An exposed hydrophobic patch ringed by charges poses an awkward problem: a binder must cover the nonpolar surface while accommodating neighbours that are already well served by water. On the large ribosomal subunit protein uL14, such a site consisted of strands rich in isoleucine, bordered by basic, acidic and polar side chains.

The target sequence: MKAISVNPSKGIQTGSIIRCIDNTGAKKLEVIAVRGFKGIRKRHPSAGVGGVVICAVKSGDQKIKHEIVKAVVVTQKKEFLRANGVRIKFPENTAVLIQDNMEPRGKLIKGMIAKEVVERFPMIGKIASTII

The starting nanobody: QVQLQESGGGLVQPGSSLRLSCAASGFTNDDWYVHWVRQAPGKGPEWVSSIFLGGDYTNYATSVKGRFSISRDNPSKTLYLQMNSLRPEDSAVYYCAANTVGTSYDPDNRYAYRGQGTQVTVSS

The two are predicted to dock like this:
């Protein structure tokens, strides 16, 4: 995985409810696991912008409701420091669904995403309308 | 190959309890989630409960929340559905079904691995 130029503060953990902003039909996601950690495990694994989480779909279209999905966190409420010295935070925690190959599951993102996501997941950038 | 076999169904009176079992084999890792789904005559399938094998997650349909409990026994690799305070509307064939986490989205393959089902009848 390419190192990103910032290490965002992490506030999304198991039990967190985050909003899905793609067009897959999922609306609310409950985080049930955080993926991407190897070696020494943290006591309370958490995710921030660019992190991969496993979620249960809590609300949305009937065809996807109750499905367990992979998602990438694309915005976070918790403030983080960018490499240029700017501090940034987003109004809410949001995510988009991904497939086994780490490409987006949806075709359209209905909101803003952090630019750090595009650095790690270029294909998500291709379907995003607003990159901040 | 994942294989699932349900058992424990039967005929019981309203208010009774019953525990269904799902004998599961072929899981190569813990990145699976298992559902209980029921189907009454003349109706479509109804999701009942789910459990994630790779973590501490369970969920229930509103109609059964507080009465049913899903669990697993890791040594026997058996999943259970404890059904308490049974009602006549709980009568159905109950299936356990499984999916991998991270499988590509396919609504036609949502319950690709499931068993033969076990009949539960709640009648006085």
């Amino acid at each position: 995985m390419k190192a990103i130029s910032v290490n965002p503060s992490k506030g999304i953990q198991t039990g967190s409810i985050i909003r899905c902003i793609d067009n897959t039909g999922a609306k609310k996601l409950e985080v049930i696991a955080v993926r991407g950690f190897k070696g020494i495990r943290k006591r309370h694994p958490s995710a921030g912008v660019g992190g991969v989480v496993i979620c249960a779909v809590k609300s949305g279209d009937q065809k996807i409701k109750h499905e367990i999905v992979k998602a990438v966190v694309v915005t976070q409420k918790k403030e983080f420091l960018r490499a240029n010295g700017v501090r940034i935070k987003f109004p809410e925690n949001t995510a988009v669904l991904i497939q086994d190959n780490m490409e987006p599951r949806g075709k359209l993102i209905k909101g803003m995403i952090a630019k750090e996501v595009v650095e790690r997941f270029p294909m998500i950038g291709k379907i995003a309308s607003t990159i901040i | 190959q994942v294989q699932l076999q349900e058992s424990g169904g039967g005929l019981v009176q309203p208010g009774s309890s019953l525990r269904l079992s799902c004998a599961a084999s072929g899981f190569t890792n813990d990145d699976w989630y298992v559902h209980w789904v029921r189907q009454a005559p003349g109706k479509g399938p109804e999701w009942v409960s789910s459990i994630f094998l790779g973590g501490d997650y369970t969920n229930y349909a509103t109609s059964v929340k507080g009465r049913f409990s899903i669990s697993r026994d890791n040594p026997s690799k058996t999943l259970y559905l404890q059904m308490n305070s049974l009602r006549p509307e709980d009568s159905a064939v109950y299936y356990c079904a499984a999916n991998t986490v991270g499988t590509s989205y396919d609504p036609d393959n949502r319950y690709a691995y499931r068993g033969q089902g076990t009949q539960v009848t709640v009648s006085s």

Nothing was measured in the laboratory; all structures and effects on binding were computed.

Initially, binder Tyr33, Phe52, Tyr57 and Val101 surrounded target Ile68. Binder Trp47 rested against target His66, and binder Asp31 formed a salt bridge with target Arg35. Each trial was compared with the best design up to that point, the parent sequence.

## Trial 1: V101W

The V101W variant, altered in CDR3, was predicted to bind less well. Binder Val101 had nestled against target Ile54 and Ile68, whereas the tryptophan variant could not be placed reliably. The indole was probably too bulky for that space.

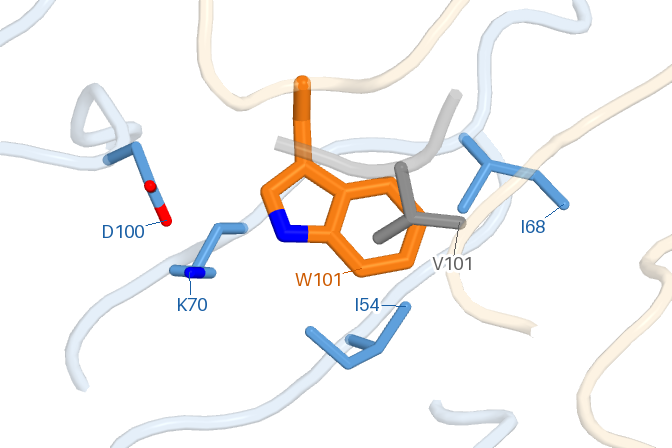
V101W beside target Ile54, Ile68 and Lys70, with the old side chain gray, the new one orange and target residues blue. Only one of the repeated predictions is pictured each time, with dashes for its possible hydrogen bonds; the description keeps to bonds found in a majority of the models.

## Trial 2: Y33E and V101I

Y33E in CDR1 with V101I in CDR3 was expected to weaken binding relative to the parent sequence. Both original residues had touched target Ile68, and no dependable complex emerged without them. A carboxylate beside hydrocarbon may have been costly, but the two effects could not be separated.

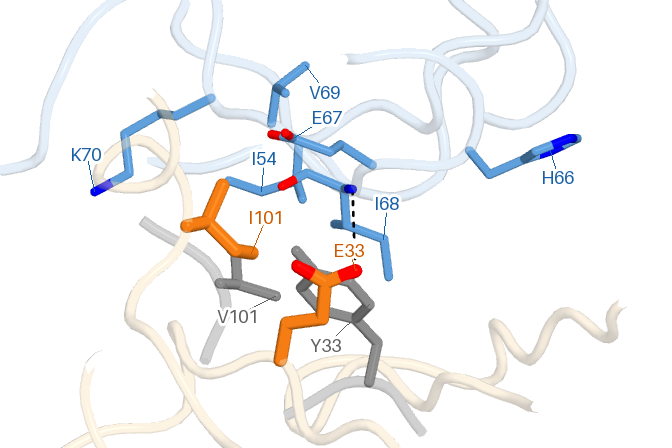
Y33E and V101I near target Ile54, Glu67 and Ile68.

## Trial 3: Y33F

The model suggested that Y33F hindered recognition. Binder Tyr33 had leaned on target Ile68, and deleting its hydroxyl left the binding geometry uncertain. A wholly nonpolar ring apparently suited this position poorly.

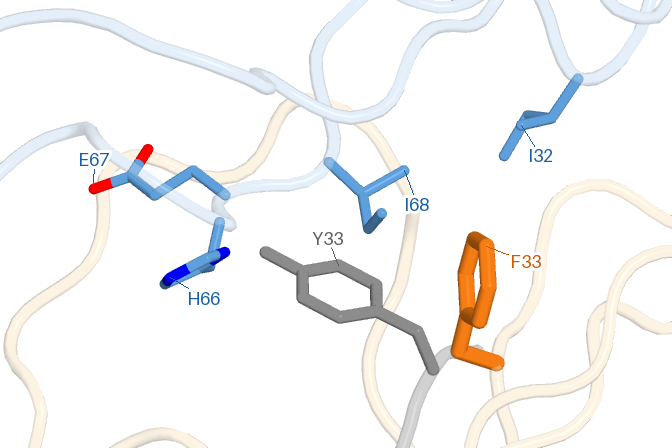
Y33F near target His66, Glu67 and Ile68.

## Trial 4: F52L

For F52L in CDR2, the computed verdict was detrimental. Binder Phe52 had spanned target Ile32 and Ile68; with leucine, no convincing arrangement appeared. A flat ring may have covered the two isoleucines better than a smaller, branched chain.

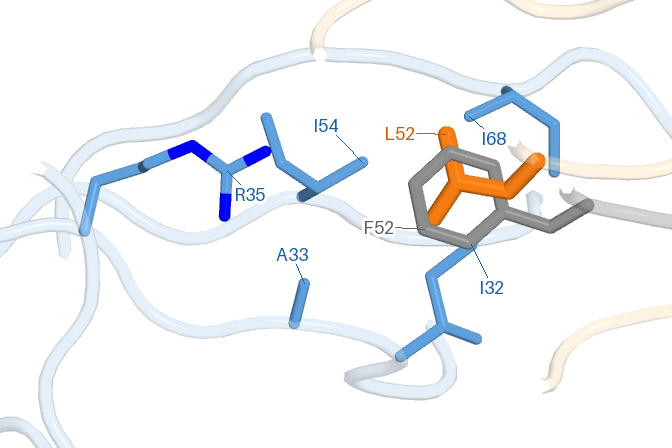
F52L near target Ile32, Ile54 and Ile68.

## Trial 5: G102A

G102A in CDR3 was predicted to be roughly neutral. Glycine had only grazed target Lys70, Gln99 and Asp100, and alanine settled against the latter two. However, binder Phe52 lost its contact with target Ile68, perhaps cancelling the gain. Glycine was retained.

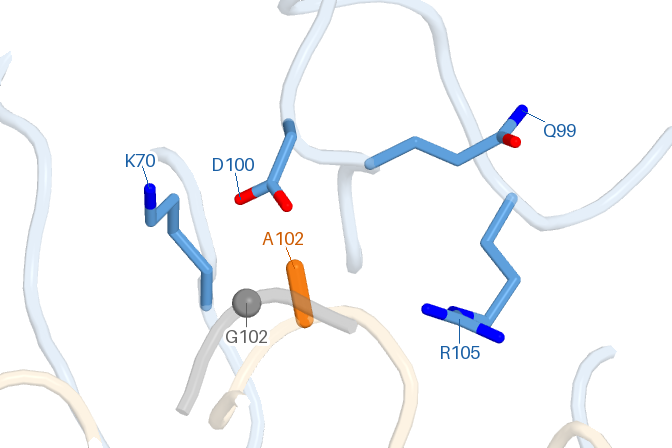
G102A near target Lys70, Gln99 and Asp100.

## Trial 6: T103P and Y105F

Modelling indicated that T103P with Y105F, both in CDR3, impaired recognition. Binder Thr103 had skimmed target Asp100 and Arg105, while binder Tyr105 lay against target Lys63, Glu67 and Arg105. The variant had no trustworthy placement, leaving open whether the stiffer backbone or the missing hydroxyl was responsible.

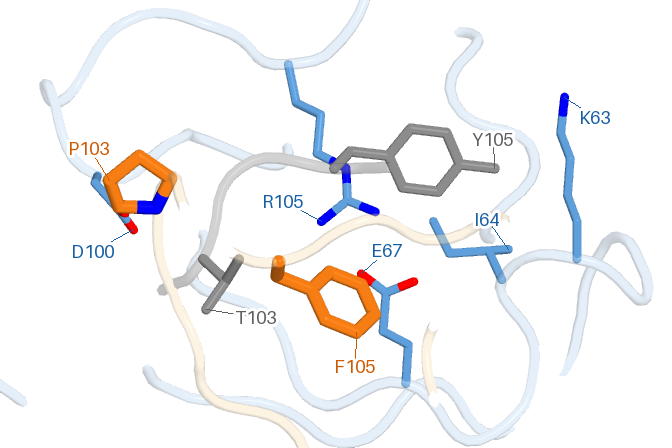
T103P and Y105F laid onto the parent's pose, near target Lys63, Glu67, Asp100 and Arg105.

## Trial 7: F52Y and G102W

The variant combining F52Y in CDR2 and G102W in CDR3 was computed to be worse. One mutation added a hydroxyl to the ring touching target Ile32 and Ile68; the other put an indole where glycine had brushed target Asp100. Either might have disturbed the fit, but the complex was too uncertain to tell.

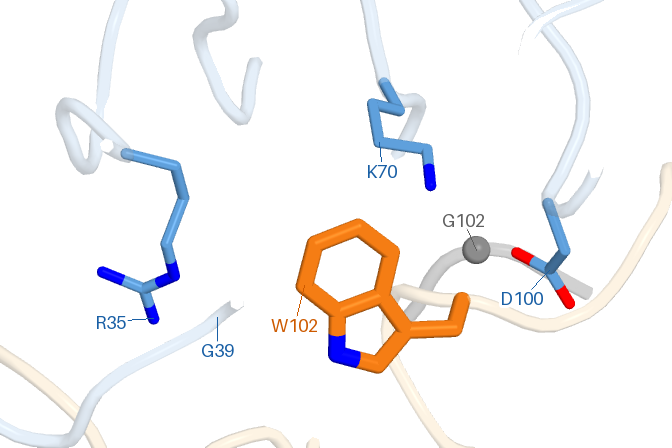
G102W near target Arg35, Lys70 and Asp100.

## Trial 8: Y33S

Y33S in CDR1 was expected to improve binding greatly and entered the parent sequence. Serine touched target Ile68 as tyrosine had, so that contact did not explain the gain. Given the result with phenylalanine, a plausible reading was that this position favoured a hydroxyl and fared better without a ring.

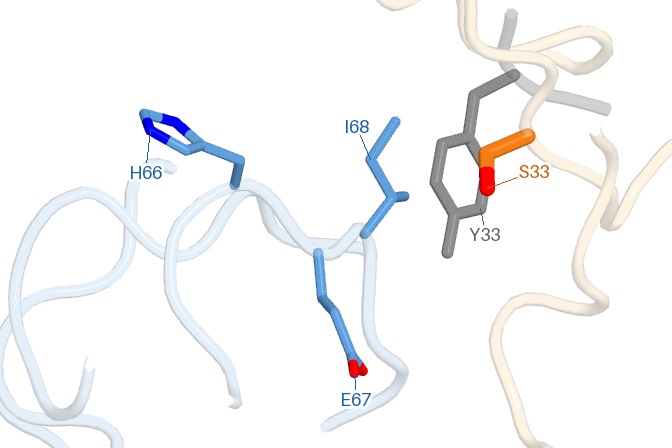
Y33S near target His66, Glu67 and Ile68.

## Trial 9: F52Q and Y105V

The model suggested that F52Q in CDR2 with Y105V in CDR3 severely hindered recognition. In the parent sequence, binder Phe52 now covered target Ile32, Ile54 and Ile68, and binder Tyr105 met target Glu67. The variant lacked a credible binding mode. An amide on three isoleucines was a likely liability, although it was not tested alone.

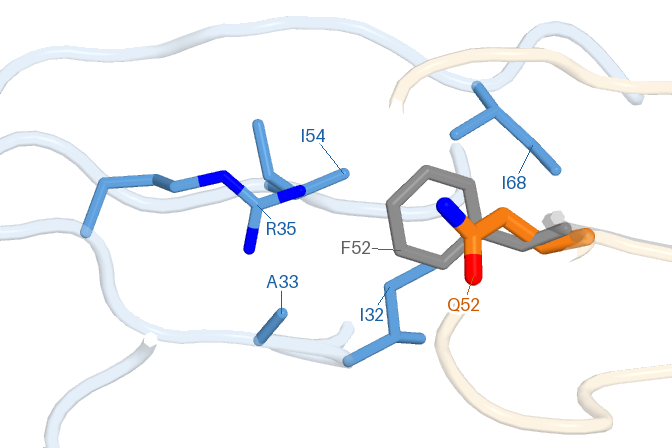
F52Q near target Ile32, Ile54 and Ile68.

## Trial 10: S104P and Y105P

For the CDR3 pair S104P and Y105P, the predicted verdict was beneficial, and both were kept. Binder Ser104 had scarcely reached target Arg105, whereas its replacement pressed against target Gln99. Binder position 105 shifted from target Glu67 to Arg105.

The backbone of binder Gly102 also gained a hydrogen bond to target Asp100, and binder Phe52 reached target Ala33. Because proline restricts backbone rotation, the pair may have held the loop in a complementary shape.

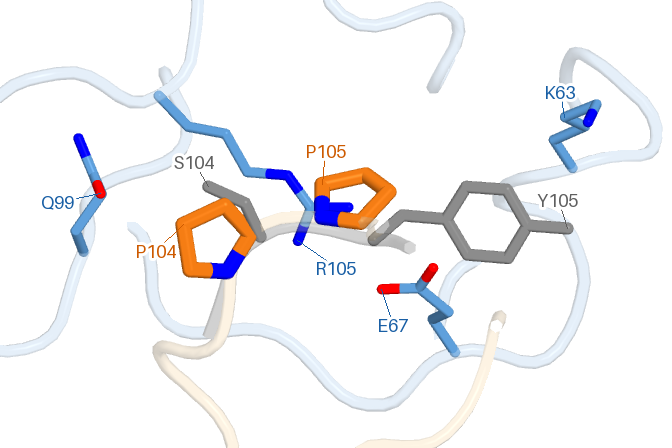
S104P and Y105P near target Glu67, Gln99 and Arg105.

## Trial 11: T100Q

T100Q in CDR3 was expected to strengthen binding and was carried forward. Threonine's hydrogen bond to target Asp100 dwindled to a marginal contact. Binder Val101 also lost its packing and backbone hydrogen bond with target Lys70, and binder Phe52 left target Ala33.

In exchange, binder Pro104 and Pro105 met target Arg105 and Glu67, respectively, and binder Arg110 hydrogen-bonded to the backbone of target Gln62. The benefit seemed to come from resettling the loop.

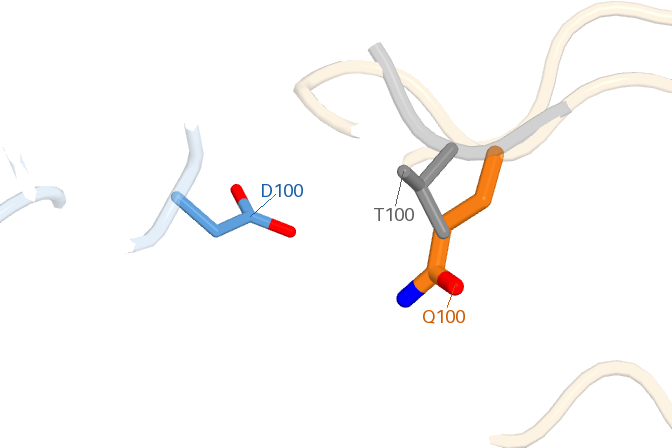
T100Q beside target Asp100.

## Trial 12: R110S

According to the model, R110S in CDR3 hindered recognition. Binder Arg110 had lain along target Lys63 and hydrogen-bonded to the backbone of target Gln62, Lys63 and Lys65. Serine, presumably too short, made no lasting contact, and binder Pro104 lost target Gln99. Gains elsewhere, including a salt bridge from binder Asp31 to target Lys70, did not compensate.

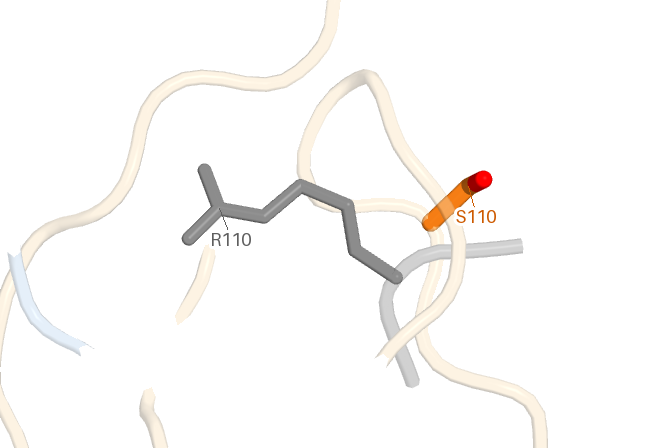
R110S with the old binder laid onto the new pose, where no target residue was close enough to draw.

## Trial 13: N29Q and V101W

The variant carrying N29Q in CDR1 and V101W in CDR3 was computed to be far worse. Binder Asn29 had no stable partner, whereas Val101 had fitted against target Ile54, Ile68 and Val69. No reliable complex resulted, and tryptophan was the likelier cause, having already been detrimental alone.

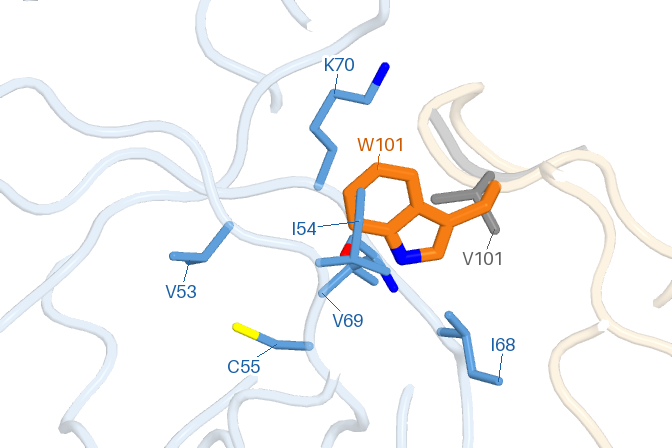
V101W laid onto the parent's pose, near target Ile54, Ile68 and Val69.

## Trial 14: D30P

D30P in CDR1 was predicted to leave binding about the same and was not adopted. Aspartate had only glanced off target Arg41, and proline found no steady partner, consistent with a peripheral position. New contacts from binder Val101 to target Lys70 and binder Arg110 to target Ile64 brought no clear advantage.

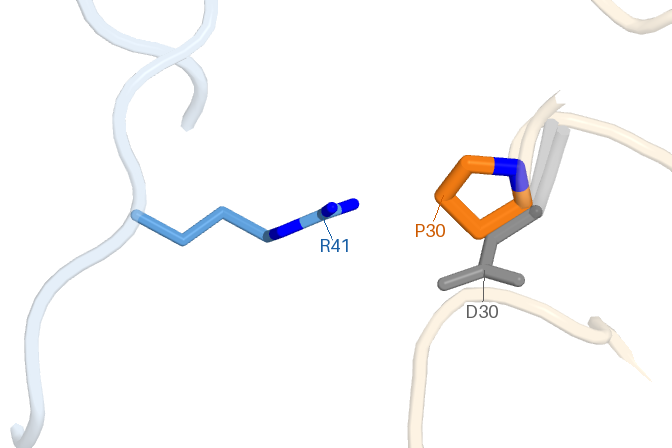
D30P beside target Arg41.

## Trial 15: I51F and V101F

Modelling suggested that I51F in CDR2 with V101F in CDR3 greatly impaired recognition. Binder position 51 only skirted target Ile68, before and after. Binder Phe101 kept target Ile54 and Ile68 but exchanged Val69 for Lys70, while binder Phe52 lost target Ile68. Binder Asp31 paired with target Lys70 but also approached the like charge of target Asp100. Extra bulk from either mutation may have displaced the interface.

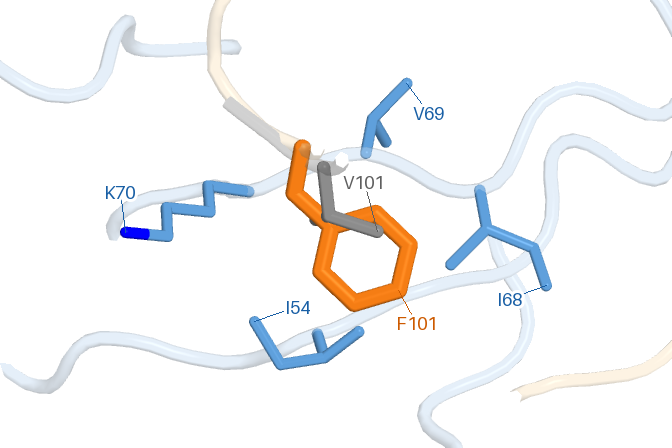
V101F near target Ile54, Ile68, Val69 and Lys70.

## The resulting interface

The best design carried Y33S, T100Q, S104P and Y105P. It had a confidently modelled interface and was predicted to bind far better than the starting nanobody.

Its sequence: QVQLQESGGGLVQPGSSLRLSCAASGFTNDDWSVHWVRQAPGKGPEWVSSIFLGGDYTNYATSVKGRFSISRDNPSKTLYLQMNSLRPEDSAVYYCAANQVGTPPDPDNRYAYRGQGTQVTVSS

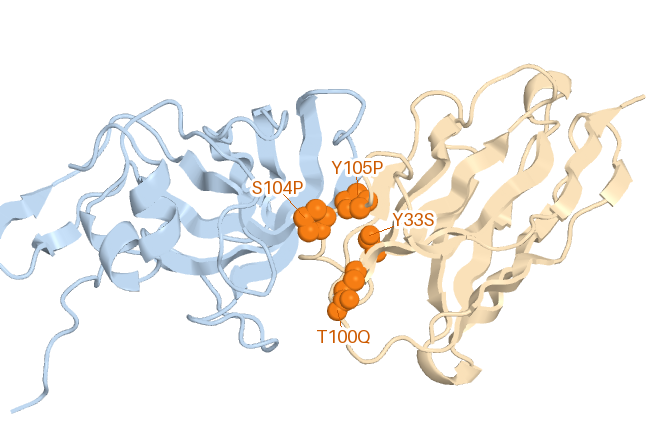
The whole complex, with the target pale blue, the binder pale orange and side chains differing from the start as orange spheres.

The predictions favoured a closely fitted cover over target Ile32, Ile54 and Ile68: aromatic rings at binder positions 52 and 57, a compact valine at 101 and a small, polar serine at 33. Binder Trp47 against target His66 and binder Asp31 paired with target Arg35 flanked this core, although neither they nor Tyr57 were varied.

In the binder's CDR3, the predictions preferred glutamine at 100, prolines together at 104 and 105, and a long hydrogen-bond donor, Arg110, to reach the target's loop backbone. They disfavoured large aromatics at binder position 101, a ring at 33, removal of the ring at 52 and shortening of the side chain at 110.